Our target was a putative DNA-binding transcriptional regulator, AlpA, from Sphingomonas. The site combined a stretch near its N-terminus, a pair of strands and the start of a helix, offering both hydrophobic and charged side chains.

Here is the target sequence: MSKRLVYSYADLREGFGLSRNALDGLVERGEIKAPILLSPRRKAFLVEDVEAFLASRAALRDASDNPARPCA

We began with this helical minibinder of 89 residues: SSEEEGREIARELLRALFASRGKRRYLERLKAAESREEIRRVRRELLEDLYRMVMESPELSEEIKRDMLEILRYIDKYWDEFAEEFRRQ

All structures and outcomes here were computed, and none was measured in an experiment.

In the starting model, the binder's first helix laid Ile9 and Leu13 against the target's Ile36 to Pro40, and the following loop hydrogen-bonded to target Glu48. Met53, in the third helix, rested on target Lys3 and Leu5. The fourth helix gathered around target Leu38 and formed a salt bridge with target Arg42. A script chose edits to the binder, and each mutant was compared with the best design so far, which I'll call the reference.

The predicted binding verdict for L60W was that it worsened greatly. The binder's Leu60 sat in a loop and only grazed target Arg4 and Val6. With tryptophan, no reliable bound arrangement emerged, so there were no new contacts to inspect. Perhaps the large indole ring found too little room beside the target, or disturbed the loop itself.

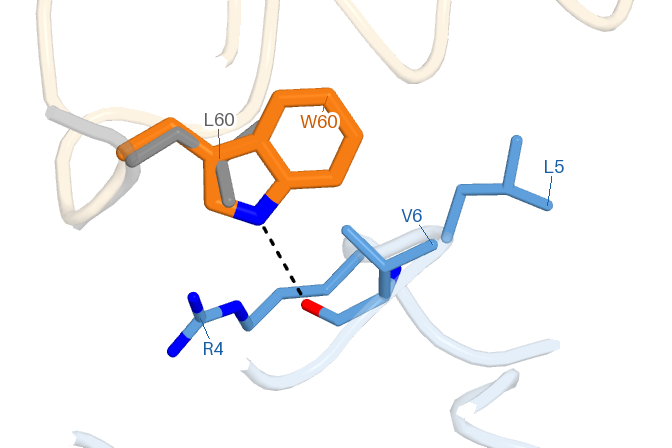
L60W is shown near target Arg4, Leu5 and Val6, with the old side chain gray, the new one orange and the target's residues blue. Here and below, any dashes link polar atoms that lie close in one sampled model; the discussion ignores those that don't recur across predictions.

The M68L edit boosted predicted affinity for the target. Met68, in the binder's fourth helix, had lain against target Leu5, Val6 and Leu38, whereas leucine kept only Leu5. That shorter reach did not explain the gain. Leucine is just as hydrophobic but less flexible, and may have settled more readily into this nonpolar patch. This mutant became the reference.

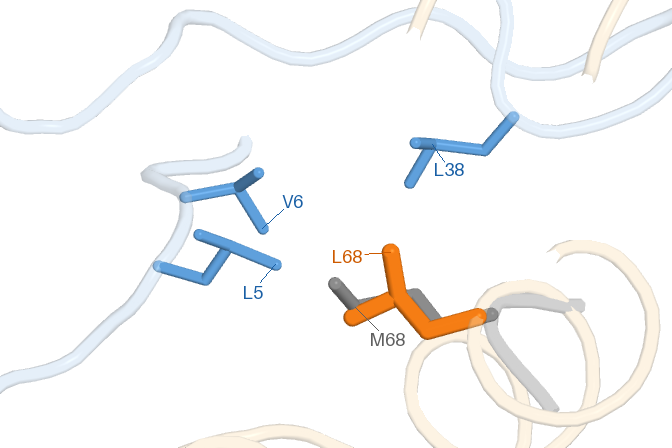
M68L is shown with target Leu5, Val6 and Leu38.

The L17I+E59I+L68F form of the binder was modelled to grip the target far less tightly. In the reference, Leu17 of the first helix brushed target Leu5 and Leu46, loop residue Glu59 formed a salt bridge with target Arg4, and Leu68 leaned on target Leu5. The mutant could not be placed with confidence. Losing a charge pair and adding a bulky ring were both plausible costs, but this comparison could not separate them.

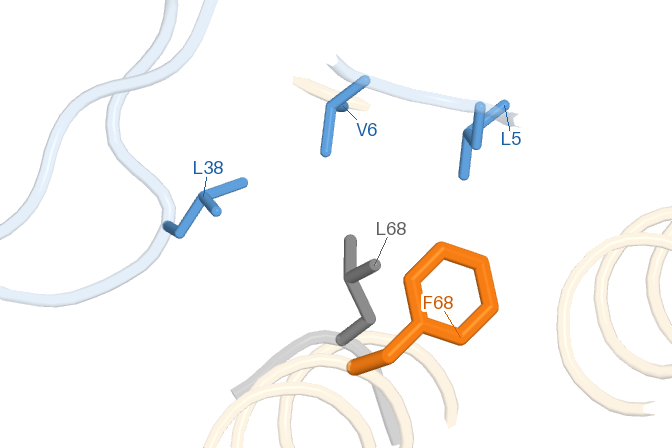
L68F is shown near target Leu5, Val6 and Leu38, with the mutant laid onto the earlier design's pose.

The I9R edit kept predicted binding steady. In the binder's first helix, arginine lay along target Leu37, Leu38 and Ser39, just as isoleucine had. Elsewhere, binder Leu17 picked up target Leu46 and binder Leu68 picked up target Leu38, while binder Leu13 let go of target Ile36. Arginine's long hydrocarbon stem probably stood in for isoleucine. With no clear gain, the reference kept Ile9.

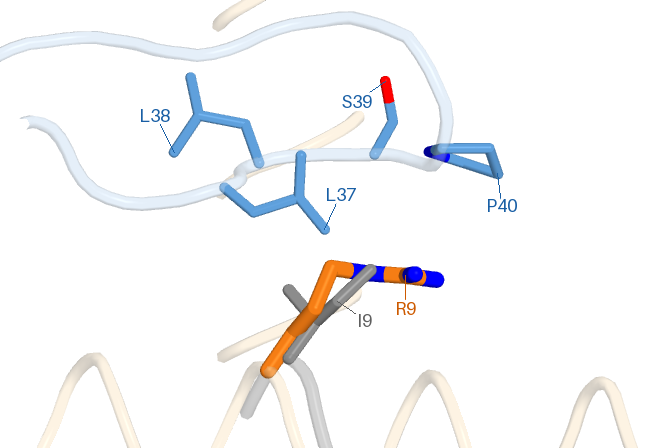
I9R is shown with target Leu37, Leu38, Ser39 and Pro40.

Versus the reference, I9V+L17F+D67L was predicted to be much the weaker binder, and it gave no trustworthy complex. The edits shortened the side chain covering target Leu37 to Ser39, enlarged the one near target Leu5 and Leu46, and removed the fourth helix's acid, Asp67. Leucine cannot reproduce that residue's salt bridge with target Arg42, which may have mattered, though either companion edit could have contributed.

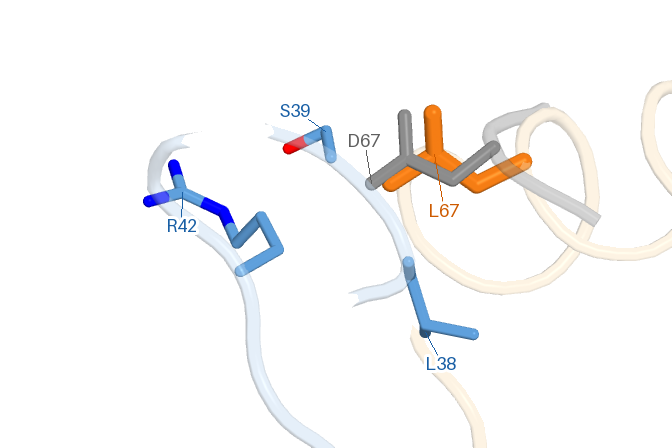
D67L is shown near target Leu38, Ser39 and Arg42.

For M53R, the computed binding verdict was steady. The binder's Met53 had covered target Lys3 and Leu5 from the third helix, while arginine merely skimmed Lys3. Binder Leu50 now met target Leu5, and binder Leu68 lost it. The neighboring leucine may have made up for the missing packing. Met53 stayed in the reference.

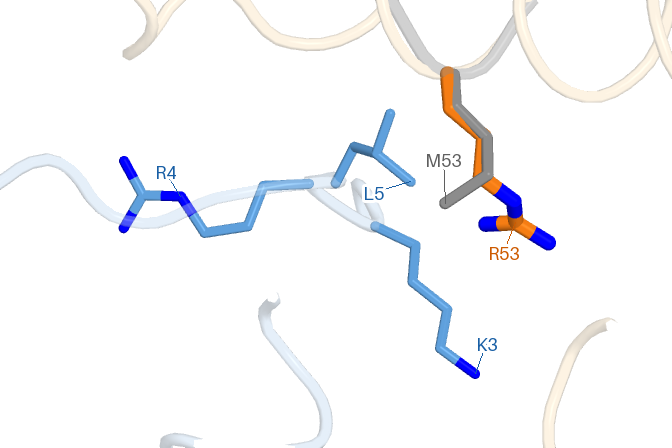
M53R is shown with target Lys3, Arg4 and Leu5.

The I9R+L50Y+M53R combination compromised predicted affinity. On the binder, Arg9 retained the contacts with target Leu37 to Ser39, and Tyr50, in the third helix, pressed on target Leu5, which leucine had only brushed. Arg53 covered target Lys3 and Leu5 and hydrogen-bonded to the Lys3 backbone, while Leu68 gained target Val6. These richer contacts did not account for the decline. Each arginine had been tolerated alone, so suspicion fell on the tyrosine or on the combination.

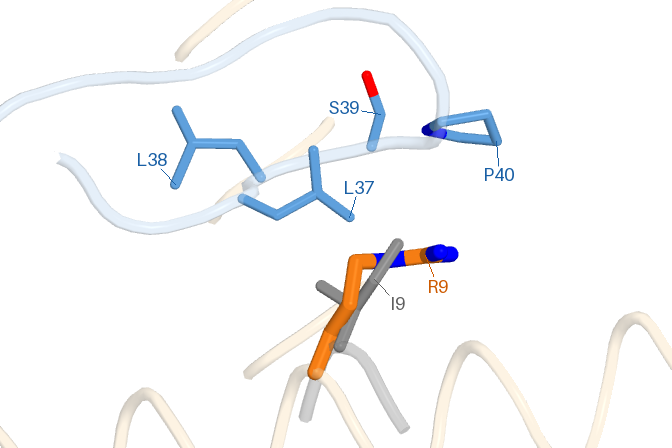
I9R is shown in the combined mutant, with target Leu37, Leu38, Ser39 and Pro40.

The L68G form was expected to hold the target far less tightly. The binder's Leu68 had rested on target Leu5, and with glycine the model found no convincing way to dock. Glycine offers no side chain to bury and tends to loosen helices, so the edit probably cost both hydrophobic packing and support for the fourth helix.

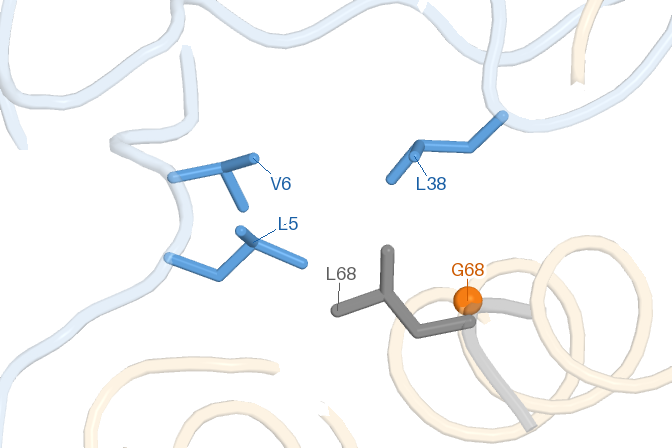
L68G is shown near target Leu5, Val6 and Leu38.

Next, D67W lowered predicted binding sharply, leaving the bound position uncertain. The binder's Asp67 had sat against target Leu38 while pairing with target Arg42. Tryptophan removed the negative charge and added a great deal of bulk. This single edit showed that the position was sensitive, although it could not tell us whether lost charge or crowding was responsible.

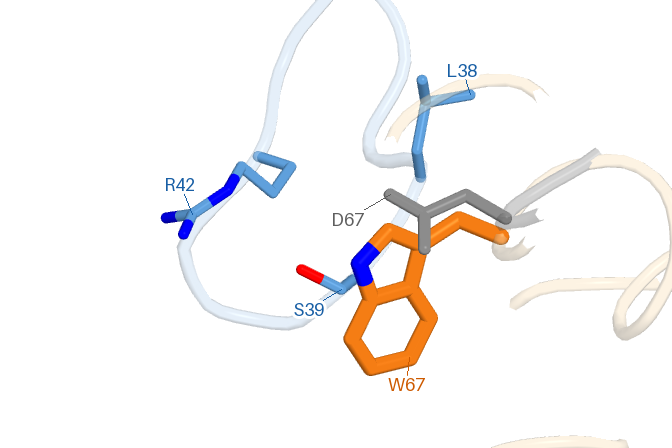
D67W is shown near target Leu38, Ser39 and Arg42.

Against the reference, G6E+I9P+E63D was probably the weaker binder, by prediction. The binder's position 6, in the first helix, made no lasting target contact with either residue. Pro9 only grazed target Ile36 to Leu38, where isoleucine had packed on Leu37 to Ser39. In the fourth helix, Asp63 turned a faint contact with target Arg42 into packing and a salt bridge. Binder Glu12 also gained a hydrogen bond to the target's Leu37 backbone, and binder Leu50 reached target Leu5. Proline, which disrupts helices, may have outweighed those gains, but it was not tested alone.

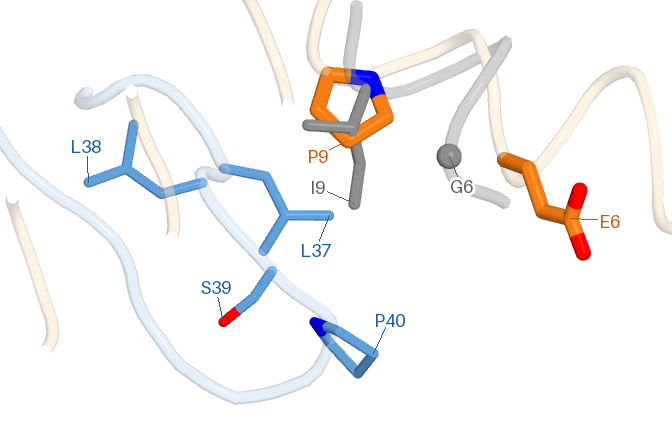
I9P and G6E are shown with target Leu37, Leu38, Ser39 and Pro40.

The modelled verdict on S57E+E63Y+D67A was that binding worsened greatly, with no dependable complex to examine. The binder's loop residue Ser57 had lightly touched target Lys3 and Arg4. Its Glu63 had been close to target Arg42, and its Asp67 had formed the salt bridge there. Stripping both acids from beside that arginine was a plausible cause, though the loop edit could have shared the blame.

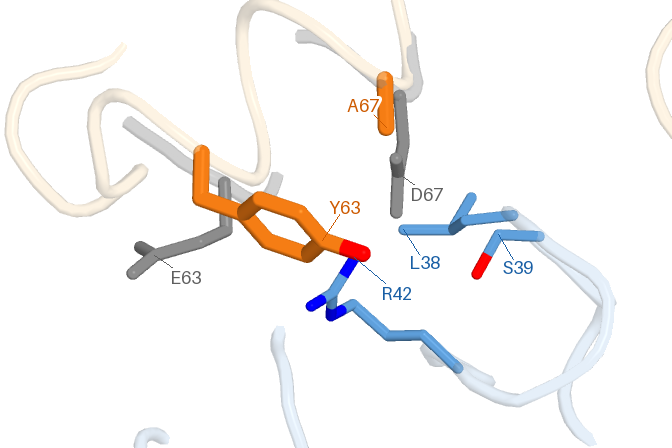
D67A and E63Y are shown near target Leu38, Ser39 and Arg42, with the mutant laid onto the earlier design's pose.

The E56R edit left predicted affinity about the same. Glu56, in the binder's third helix, had scarcely reached target Ser2, and arginine made no persistent contact. Reversing the charge presumably mattered little because this position lay at the edge of the interface. The edit was not carried forward.

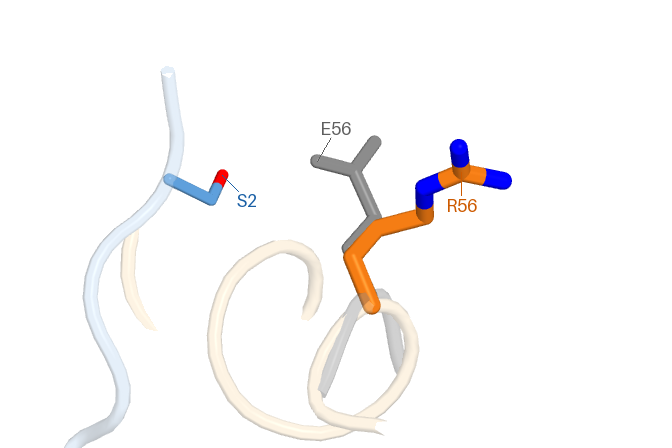
E56R is shown near target Ser2.

The G22Y form was computed to grip the target about as tightly as the reference. Gly22, in the loop after the binder's first helix, had hydrogen-bonded through its backbone to target Glu48. Tyrosine instead lay against target Glu48 and Glu51 and hydrogen-bonded to Glu51. This looked like an even exchange of interactions, and glycine remained.

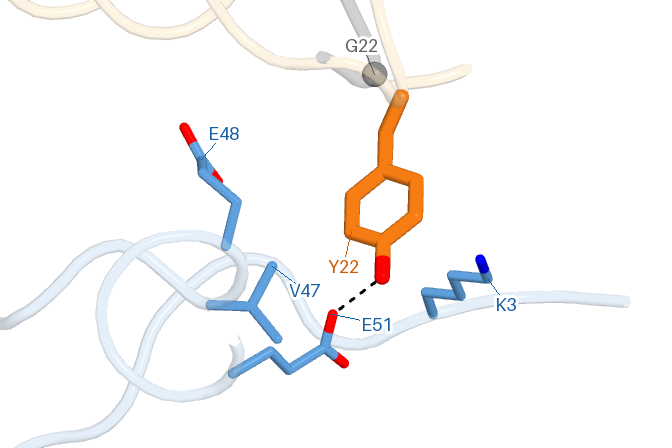
G22Y is shown with target Lys3, Val47, Glu48 and Glu51.

In the next mutant, A16S+E59D+L60V lowered predicted binding. In the binder's first helix, Ser16 brushed target Ile36 and Leu46, as alanine had. In the loop, Asp59 lost the salt bridge to target Arg4, only grazing it and target Asp11, while Val60 lost the faint contact with target Val6. Binder Met53 and Leu68 also stopped packing on target Lys3 and Leu5, respectively. The shorter loop side chains may have loosened this whole edge, although no edit was isolated.

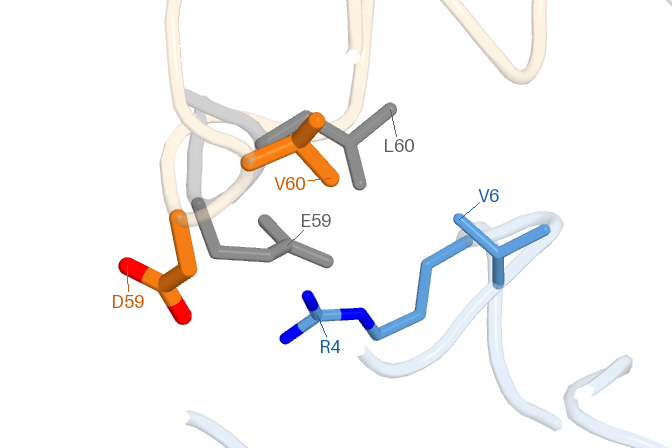
E59D and L60V are shown with target Arg4 and Val6.

Compared with the reference, L68F alone was predicted to be a far weaker binder. The binder's phenylalanine contacted target Leu5, Val6 and Leu38, where leucine had packed only on Leu5, so the contacts did not explain the loss. Methionine had reached the same residues without such a penalty, suggesting that the rigid ring fitted poorly. This edit could have been enough to account for the earlier L17I+E59I+L68F result.

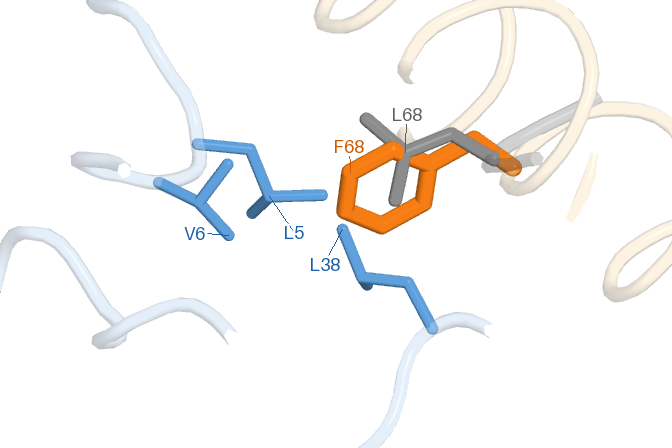
L68F is shown with target Leu5, Val6 and Leu38.

For S20T+R21P+D49T, the predicted binding verdict was that it improved. In the binder's loop, Ser20 had hardly met target Glu48, whereas Thr20 packed against it and formed a hydrogen bond. Pro21 gave up arginine's packing and backbone hydrogen bond to that glutamate. Position 49, in the third helix, had no stable target contact before or after. Elsewhere, the binder's Leu17, Leu50 and Leu68 gained target Leu46, Leu5 and Val6, respectively. A stiffer loop presenting threonine's hydroxyl may have seated the binder better, but the credit belonged to the set. All three edits entered the reference.

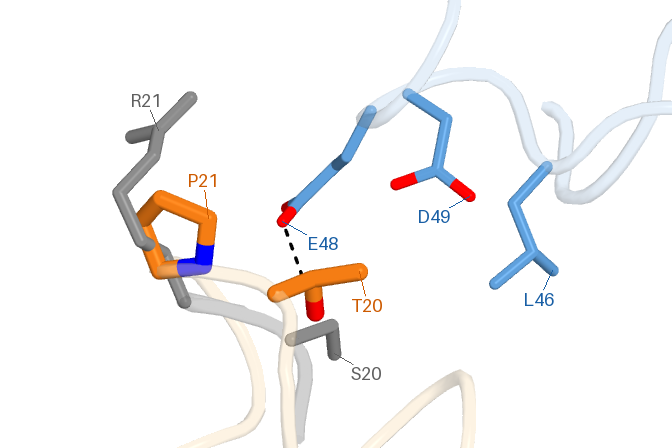
S20T and R21P are shown with target Leu46, Glu48 and Asp49.

The A19F edit compromised predicted affinity. Ala19, in the binder's first helix, had just brushed target Lys33, and phenylalanine found no consistent partner. So small a change in contacts explained little. The edit may simply have left a large hydrophobic ring exposed with nothing to bury against.

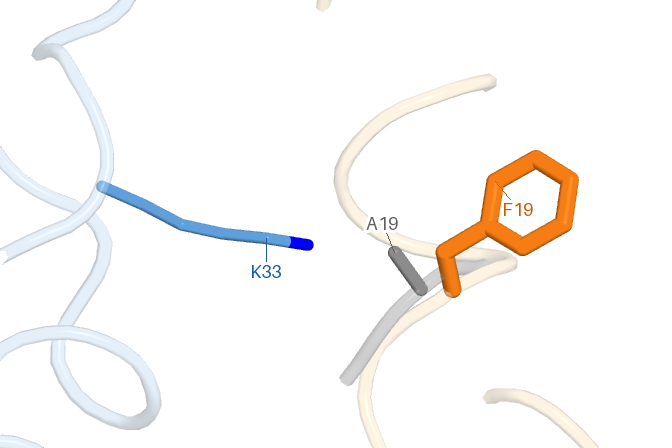
A19F is shown near target Lys33.

The V54M+S57Q+D67N form was modelled to grip the target less tightly. In the binder's third helix, Met54 grazed target Leu5, as valine had. Gln57 retained serine's packing on target Arg4 and added hydrogen bonds to the backbone of target Leu5 and Val6. Asn67 stayed against target Leu38, but its link to target Arg42 became a neutral hydrogen bond. Binder Glu63 gained a salt bridge to Arg42 and binder Glu59 packed on Arg4, while binder Leu68 lost Val6. Losing aspartate's charge was a plausible cost, consistent with the other edits at 67, though unproven in this combination.

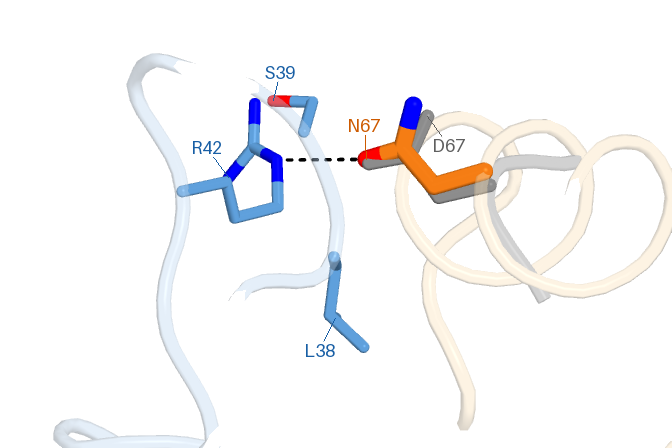
D67N is shown with target Leu38, Ser39 and Arg42.

The best design overall therefore carried S20T+R21P+D49T+M68L. It was predicted to bind far better than the start, with a confidently modelled interface.

Its sequence was: SSEEEGREIARELLRALFATPGKRRYLERLKAAESREEIRRVRRELLETLYRMVMESPELSEEIKRDLLEILRYIDKYWDEFAEEFRRQ

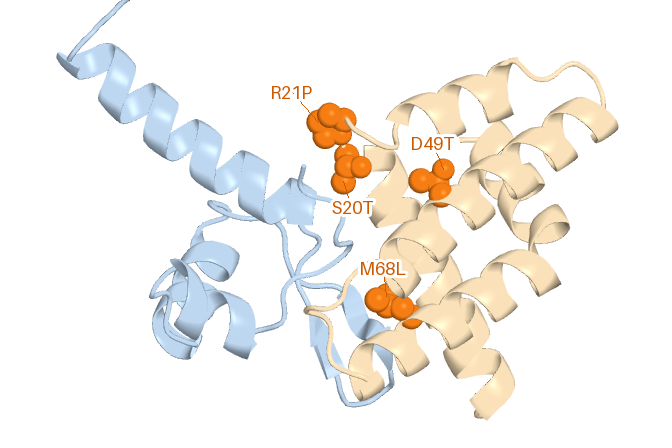
The whole final complex is shown with the target pale blue, the binder pale orange and the side chains that differ from the start as orange spheres.

So what did this target want from a binder? The predictions favored aliphatic side chains over its hydrophobic surface. The binder's Leu50, Met53 and Leu68 covered target Leu5, its Ile64, Leu68 and Ile71 met target Leu38, and its Ile9, Leu13 and Leu17 lay on target Leu37, Ile36 and Leu46. Position 68 was especially selective: leucine beat methionine, while glycine and phenylalanine fared far worse. Positions 9 and 53 each tolerated arginine.

Around that core, the predictions favored acids facing the target's arginines, with binder Asp67 at Arg42 and binder Glu59 at Arg4. Every mutant replacing either did worse, although only D67W did so without companion edits. Target Glu48 was served by hydrogen bonds from binder Thr20 and the Gly22 backbone, with Pro21 between them. The models argued against aromatic bulk at binder positions 19, 60, 67 and 68 and, less certainly, against proline at 9 or shortening Glu59 and Leu60 together. They favored side chains that suited the space and charge available, and extra contacts alone did not promise stronger predicted binding.